The target was the YopX protein domain-containing protein from Ruthenibacterium lactatiformans.

Target sequence: MKKLWKFEWDSDYAFIGGIFKATDEQIKNAIGKTIYLGEAEGKHSEVYGVLEENDIVLVSDNPIAVKIIPEFGYNPLGYISDEDV

Starting nanobody, numbered sequentially along the chain: QVQLQESGGGLVQAGGSLRLSCAVSGSTSNIIMLDWYRQAPGKQRELVASLVDNIPAGYADSVKGRFTITRDNAKNTVYLQMNSLKPEDTAVYYCHAIAAGRGLLDGTDNYWGQGTQVTVSS

Modelled complex:
């Protein structure tokens, strides 16, 4: 069952975050992984880090809310670094 | 810790319009979602419109194109503009807020207003 989640990295420079959909298992599997956003904050600046529990907050587990609310901003699960590197 | 107060309900003829207001007060810094629900006699309470982080997020199919959720951050007030009203929209409308929990598995805190009656006559 997908739920609605908020991702936020606290940055003094810029707003980095998003509203996205994922299952609890997908969230648990992503915690502790490196997220690579690339040059999200500008050219010659690389944004990456380990996804921690405090970077993610549950917004809603209501199936109707999950259905009607679109994703916005970054879904960090799509930026997990390839472990072959 | 969050208080919600609805207003603006009343009697209106079919085809008319109303604007509901929800004043939000108390510990509001961790509110992440503001919703309108409605409950018609003999029916379950249903989600009507949602606002996530000040972005209009979604609408139930039955109200899409007719209802608009907005927020005035300066007044800490959420609105539901209801146009082209139908007798089927007759219900008690409730403001609802979700506050973020402290961790992944802590869940969320939910707050409800008292409701405001909307009656649409044919």

All structures and binding outcomes described here were computed, and none was measured.

## Step 1: L105F

With L105F, the binder was predicted to outperform the starting design. In CDR3, L105 had made no lasting contact with the target. The phenylalanine settled against the target's W5, on a strand, and the helical residues D24, I27 and K28. The binder's neighbouring L104 gave up target I27 and I31 and picked up V57.

An aromatic ring can cover both a tryptophan and the hydrocarbon portions of charged side chains, so the gain probably came from burying surface that leucine had left open. This variant became the parent sequence, the best design so far and the basis for further replacements.

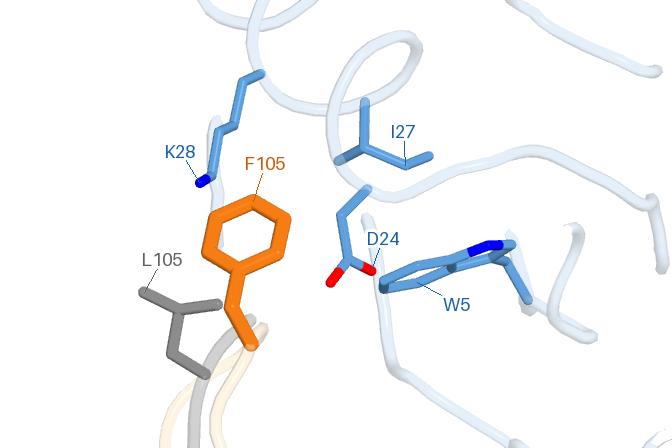
L105F beside target W5, D24, I27 and K28, with the old side chain in gray, the new one in orange and the target's residues in blue. Throughout, dashed lines are the polar contacts of just the one model drawn; the text follows the consensus of the predictions, so the two can differ.

## Step 2: M33K

The predicted verdict on M33K was that binding worsened. The binder's M33, in CDR1, had rested against target V59, S60 and I69. Lysine kept only I69, and the binder adopted a different pose. Both side chains are long and flexible, but lysine ends in a charge that is costly to bury, which may have made it a poor match for this largely nonpolar patch. M33 was retained.

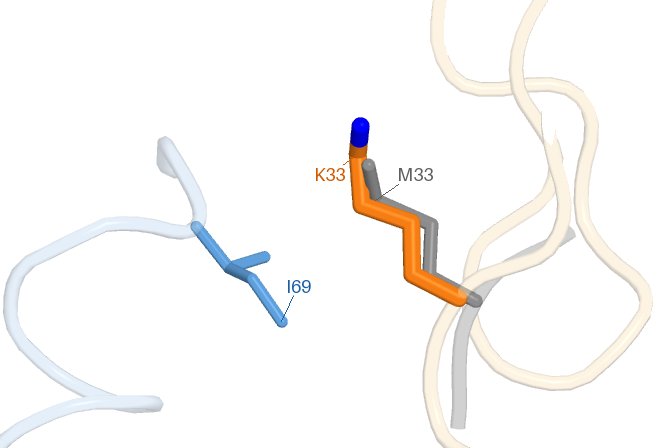
M33K near target I69, with the old binder laid onto the new pose.

## Step 3: T108N

T108N yielded a binder expected to grip the target more firmly than the parent sequence did. In CDR3, T108 had simply leaned against target L58. Asparagine preserved that contact and added hydrogen bonds to the backbone of target L58 and V59. Its amide reaches farther than threonine's hydroxyl and can both donate and accept hydrogen bonds, which plausibly suited the available backbone groups of this strand. T108N was carried forward.

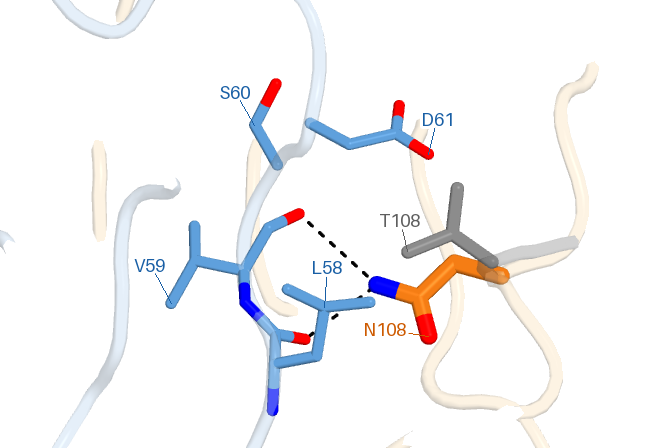
T108N alongside target L58, V59, S60 and D61.

## Step 4: A57G+L104E

Predicted engagement of the target waned sharply with A57G+L104E. No reliable pose emerged, so only the old contacts offered clues. The binder's A57, in CDR2, had only grazed target I68 and P70, whereas L104 had nestled among target W5, E53, I56 and V57.

Glutamate would have put a negative charge among hydrophobic side chains and close to the target's own acidic E53. That was a plausible cause, but glycine could also have loosened CDR2, and the two effects could not be separated. Neither replacement was kept.

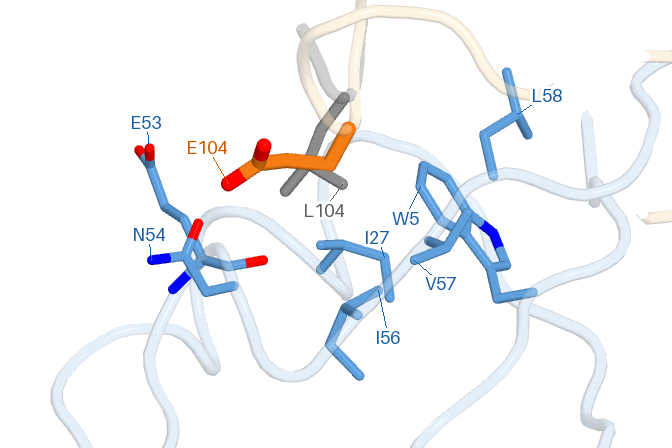
L104E with nearby target residues, including W5, E53, I56 and V57.

## Step 5: L104F

L104F left the parent sequence the better binder in the prediction. The ring still touched target W5 and E53, but it exchanged I56 and V57 for I27 and I31. Meanwhile the binder's F105 lost target I27, its I32 lost target V57, and its P56 lost target F72.

The larger side chain seemed to intrude on surface that F105 already covered while abandoning the strand. Hydrophobic character alone was evidently insufficient here, and L104 stayed.

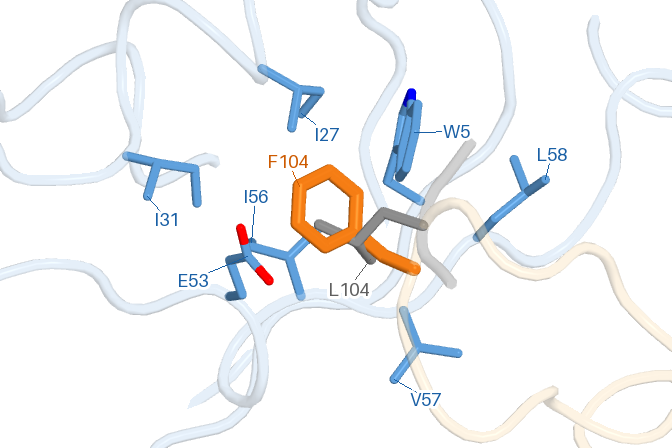
L104F among target W5, I27, I31, E53, I56 and V57.

## Step 6: F105H

For F105H, the computed verdict was weaker binding. Histidine only brushed target E53, leaving behind phenylalanine's contacts with W5, D24, I27 and K28. The binder's L104 returned to target I27 and I31 and released V57, while N108 no longer lay against target L58.

Histidine is aromatic, but it is smaller and more polar than phenylalanine, and it apparently could not hold the same site. The parent sequence was unchanged.

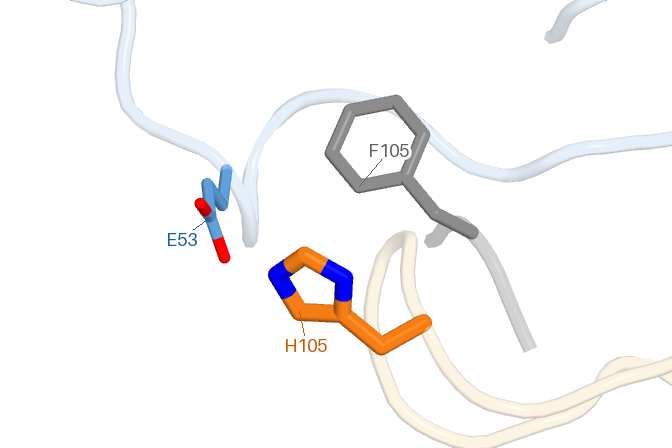
F105H near target E53, with the old binder laid onto the new pose.

## Step 7: F105I

F105I gave a binder predicted to hold the target far less firmly than the parent sequence. Isoleucine found no stable partner on the target. Once again the binder's L104 shifted toward target I27 and I31. Both L104 and I32 lost target V57, and N108 lost its close fit against target L58.

Like the original leucine, isoleucine is hydrophobic but compact and branched. Their shared lack of contact suggested that this position needed reach and a suitable shape as well as a nonpolar surface. F105 remained.

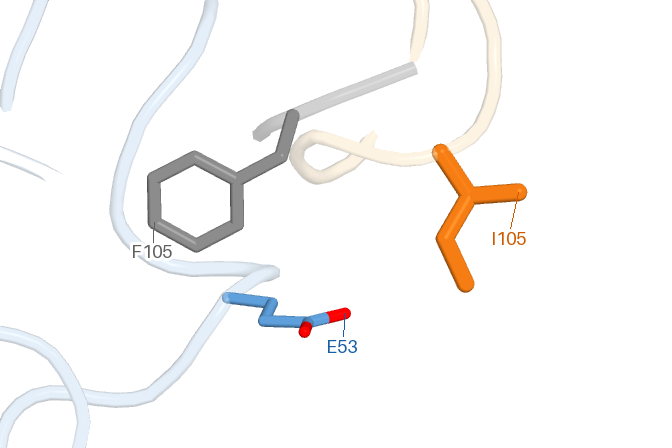
F105I near target E53, with the old binder laid onto the new pose.

## Step 8: L104V+F105L

Modelled engagement fell steeply with L104V+F105L. The shorter valine kept target W5, E53 and I56 but no longer reached V57, and leucine at 105 was again without a lasting contact. The binder's I32, P56 and N108 also lost packing against the target.

F105L undid the gain of step 1 and so probably contributed, although valine's share could not be isolated. Both replacements were discarded.

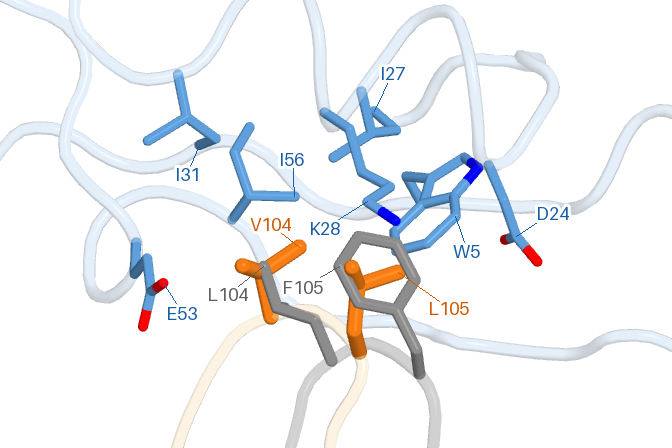
L104V+F105L with target W5, D24, I27, K28, I31, E53 and I56.

## Step 9: V52I

With V52I, the binder was predicted to roughly match the parent sequence. In CDR2, valine had touched target I19, V59 and I69, and isoleucine kept I19 and V59. Elsewhere, the binder's I98 took over from M33 against target S60, while its L47 and I55 lost target I64 and F72, respectively. The extra carbon appeared to be accommodated by reshuffling contacts, without net benefit. V52 was retained.

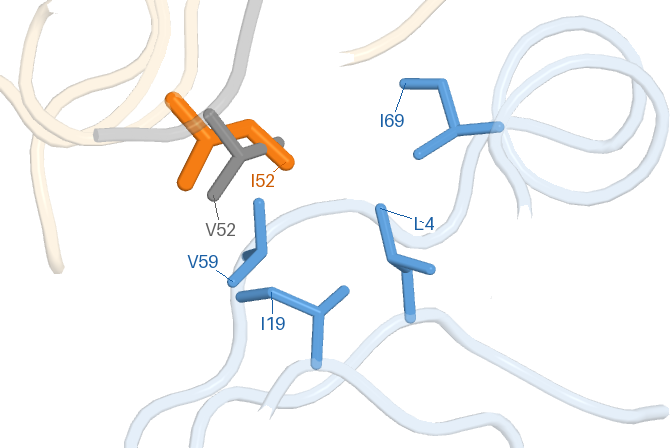
V52I beside target L4, I19, V59 and I69.

## Step 10: I32V+N110H

The prediction for I32V+N110H was improved binding. In CDR1, valine lay against target V57 and V59 just as isoleucine had. At position 110 in CDR3, neither asparagine nor histidine made a persistent contact in this comparison. The binder's P56 traded target F72 for I69.

These contacts did not explain the gain, and neither replacement could be credited alone. Both entered the parent sequence.

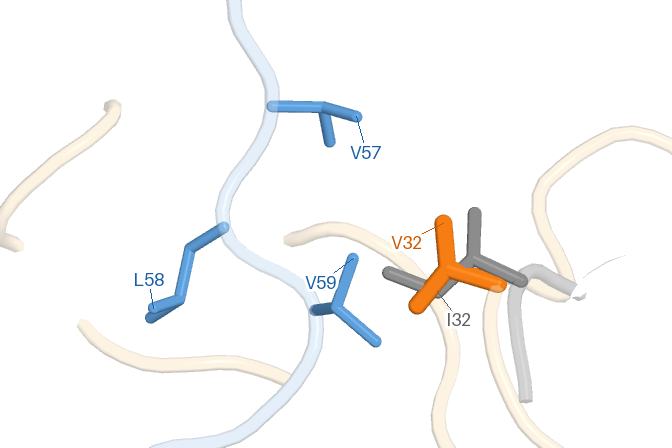
I32V beside target V57, L58 and V59.

## Step 11: P56L+G107I

P56L+G107I produced a binder expected to grip about as firmly as the parent sequence. In CDR2, leucine kept proline's contacts with target I19 and I69 and exchanged P70 for F72. In CDR3, G107 had skimmed target L58, while isoleucine there made no consistent contact.

The binder's L104 gained target I31, but its V32, M33 and I55 lost target V57, I69 and F72, respectively. The added hydrophobic bulk seemed mostly to redistribute packing, and the pair was not adopted.

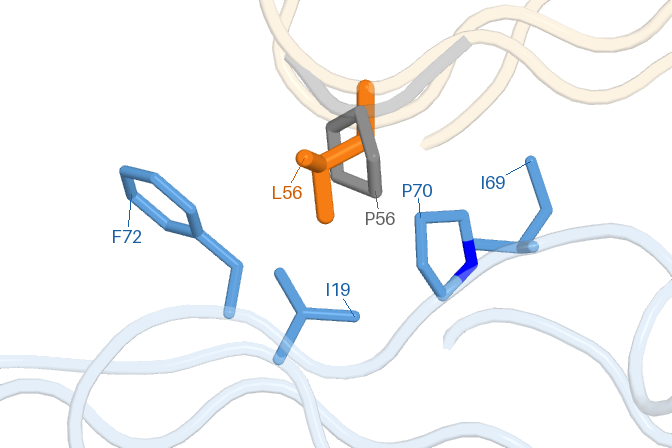
P56L beside target I19, I69, P70 and F72.

## Step 12: D53Y

Engagement by the D53Y variant was predicted to weaken. The binder's D53, in CDR2, had formed a salt bridge with K6 on a target strand. Tyrosine lay against target K6 and I19 but could not supply the complementary charge. The binder's P56 also lost target I69 and P70, and its V32 lost target V57.

The new packing apparently did not repay the loss of the charge pair and the other contacts. D53 stayed.

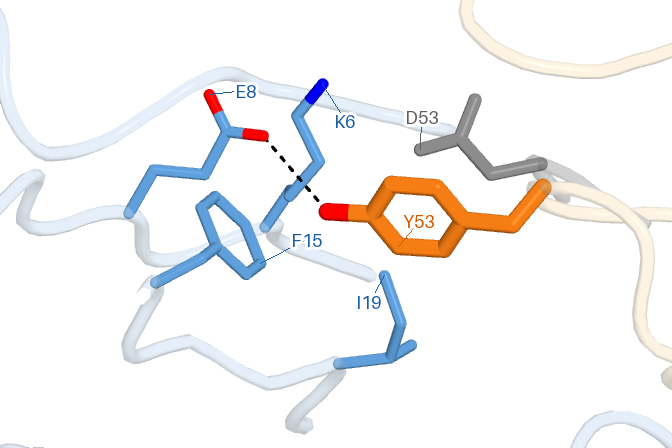
D53Y among target K6, E8, F15 and I19.

## Step 13: G58D+I98S

Once G58D+I98S was introduced, the binder surpassed the parent sequence in predicted binding. In CDR2, G58 had only skirted target I68 and I69, whereas aspartate rested against P70. In CDR3, I98 had made glancing contact with target V59 and S60, and serine formed a hydrogen bond to the V59 backbone.

The wider interface adjusted too. The binder's V52 met target K6, and D53 gained a backbone hydrogen bond with that lysine. Framework residue L47 moved from target I64 and A65 to I69, and the binder's M33 lost target S60.

A small hydroxyl-bearing side chain plausibly suited the strand backbone, echoing step 3, but either replacement could have driven the gain. Both were carried forward.

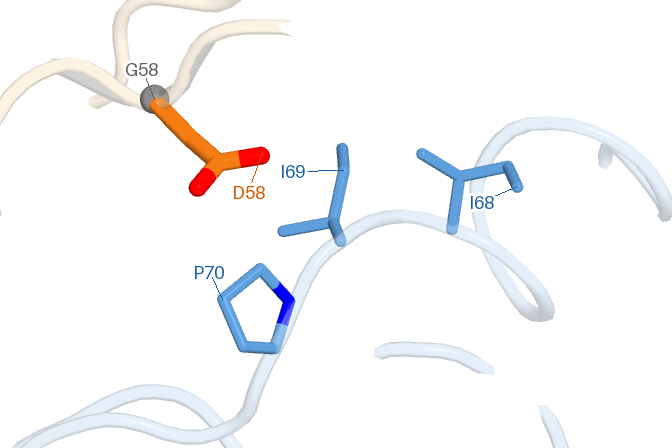
G58D near target I68, I69 and P70, with the old binder laid onto the new pose.

## Step 14: G107A

Computed binding held about steady with G107A. Glycine had lightly touched target L58 and D61, and alanine only brushed D61. Next door, the binder's N108 exchanged its hydrogen bond to the target's V59 backbone for bonds to the S60 and D61 backbone, while L104 lost target V57. These gains and losses may have cancelled, and G107 was kept.

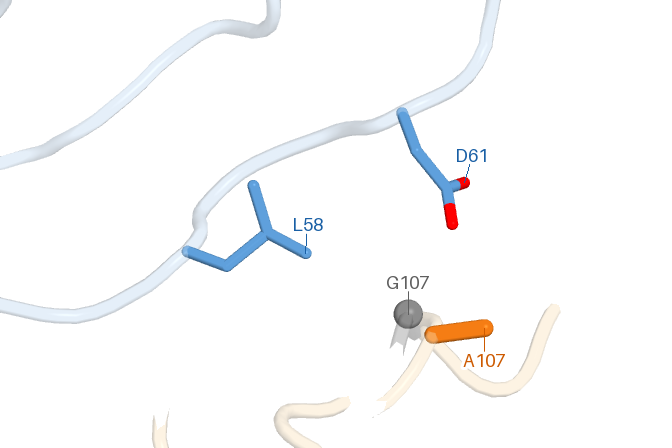
G107A near target L58 and D61.

## Step 15: S98G+F105M

S98G+F105M made a binder predicted to hold the target less firmly than the parent sequence. Glycine lacked serine's hydroxyl, and the hydrogen bond to the target's V59 backbone disappeared. The binder's N108 also left that backbone group for those of S60 and D61, and V52 lost target K6.

Methionine did reach target W5, D24, I27 and K28, as phenylalanine had, consistent with the value of a long nonpolar side chain at 105. The decline could have reflected the lost hydrogen bonds, methionine's greater flexibility, or both. The parent sequence stood.

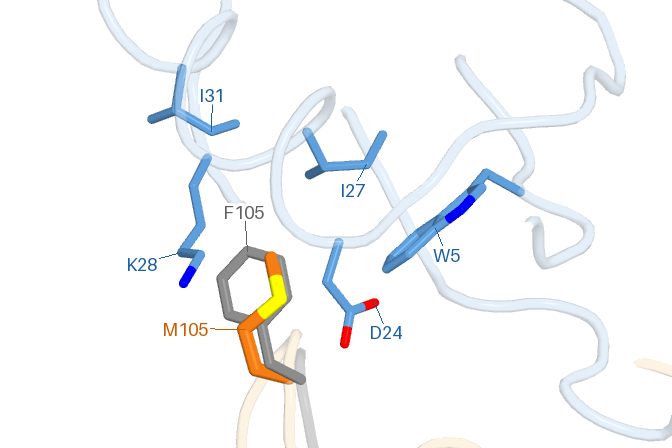
F105M with target W5, D24, I27, K28 and I31.

## Step 16: D58R+L104N

With D58R+L104N, predicted engagement dropped markedly. Arginine kept aspartate's contact with target P70 and added I69. Asparagine at 104 still touched target W5 and V57 and hydrogen-bonded to the backbone of I56 and L58, but it lost leucine's packing against E53 and I56. The binder's N108 again shifted from target V59 toward S60 and D61, and its V32 lost target V57.

New hydrogen bonds may not have compensated for placing a polar amide in a hydrophobic site, though the charge reversal at 58 could also have hurt. Neither replacement was retained.

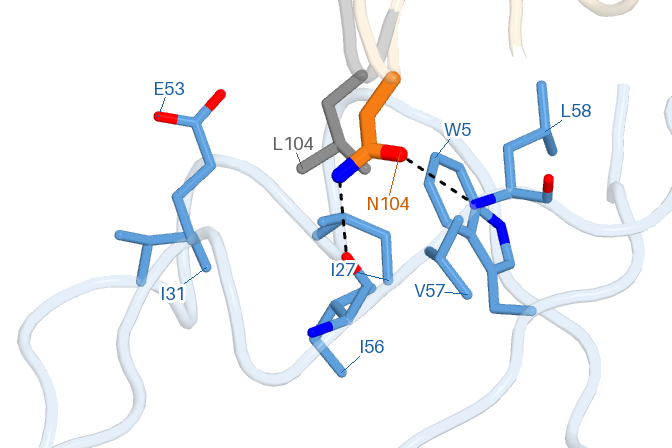
L104N with surrounding target residues, including W5, E53, I56, V57 and L58.

## The resulting design

The best design came from step 13 and carried I32V, G58D, I98S, L105F, T108N and N110H. It was predicted to bind far better than the starting nanobody, with a confidently modelled interface.

Final sequence: QVQLQESGGGLVQAGGSLRLSCAVSGSTSNIVMLDWYRQAPGKQRELVASLVDNIPADYADSVKGRFTITRDNAKNTVYLQMNSLKPEDTAVYYCHASAAGRGLFDGNDHYWGQGTQVTVSS

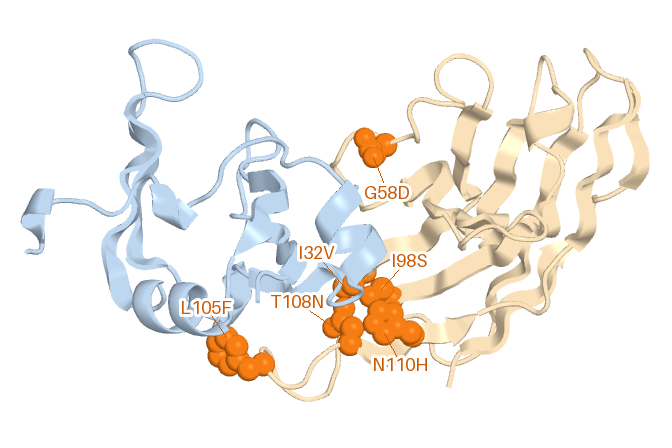
The whole final complex, with the target in pale blue, the binder in pale orange and the side chains that differ from the start as orange spheres.

## What the predictions favored

In CDR3, the predictions favored a hydrophobic pair with distinct shapes. Leucine at 104 fitted among target W5, E53, I56 and V57, while phenylalanine at 105 extended to W5, D24, I27 and K28. Small polar side chains at 98 and 108 complemented them by hydrogen-bonding to the target's backbone at L58 and V59, with the clearest evidence for N108. In the final model, the binder's H110 also bonded to target D61.

In CDR1, nonpolar V32 and M33 covered target V57, V59 and I69. CDR2 favored aspartate over tyrosine at 53, beside target K6, although the final model showed a backbone hydrogen bond there rather than the earlier salt bridge. The binder's I55 lay against target F15, G18, I19 and F72, and its D58 against P70. Its N54 and framework Y37 hydrogen-bonded to target E8 and N62, and framework L47 covered target I68 and I69. Of these supporting residues, Y37, L47, N54 and I55 were never varied.

The predictions argued against lysine at 33, an aromatic ring at 104, and compact branched or polar side chains at 105. Smaller, polar or charged residues at 104 also fared poorly, though only in paired replacements. Extra bulk at 52, 56 and 107 brought no predicted advantage.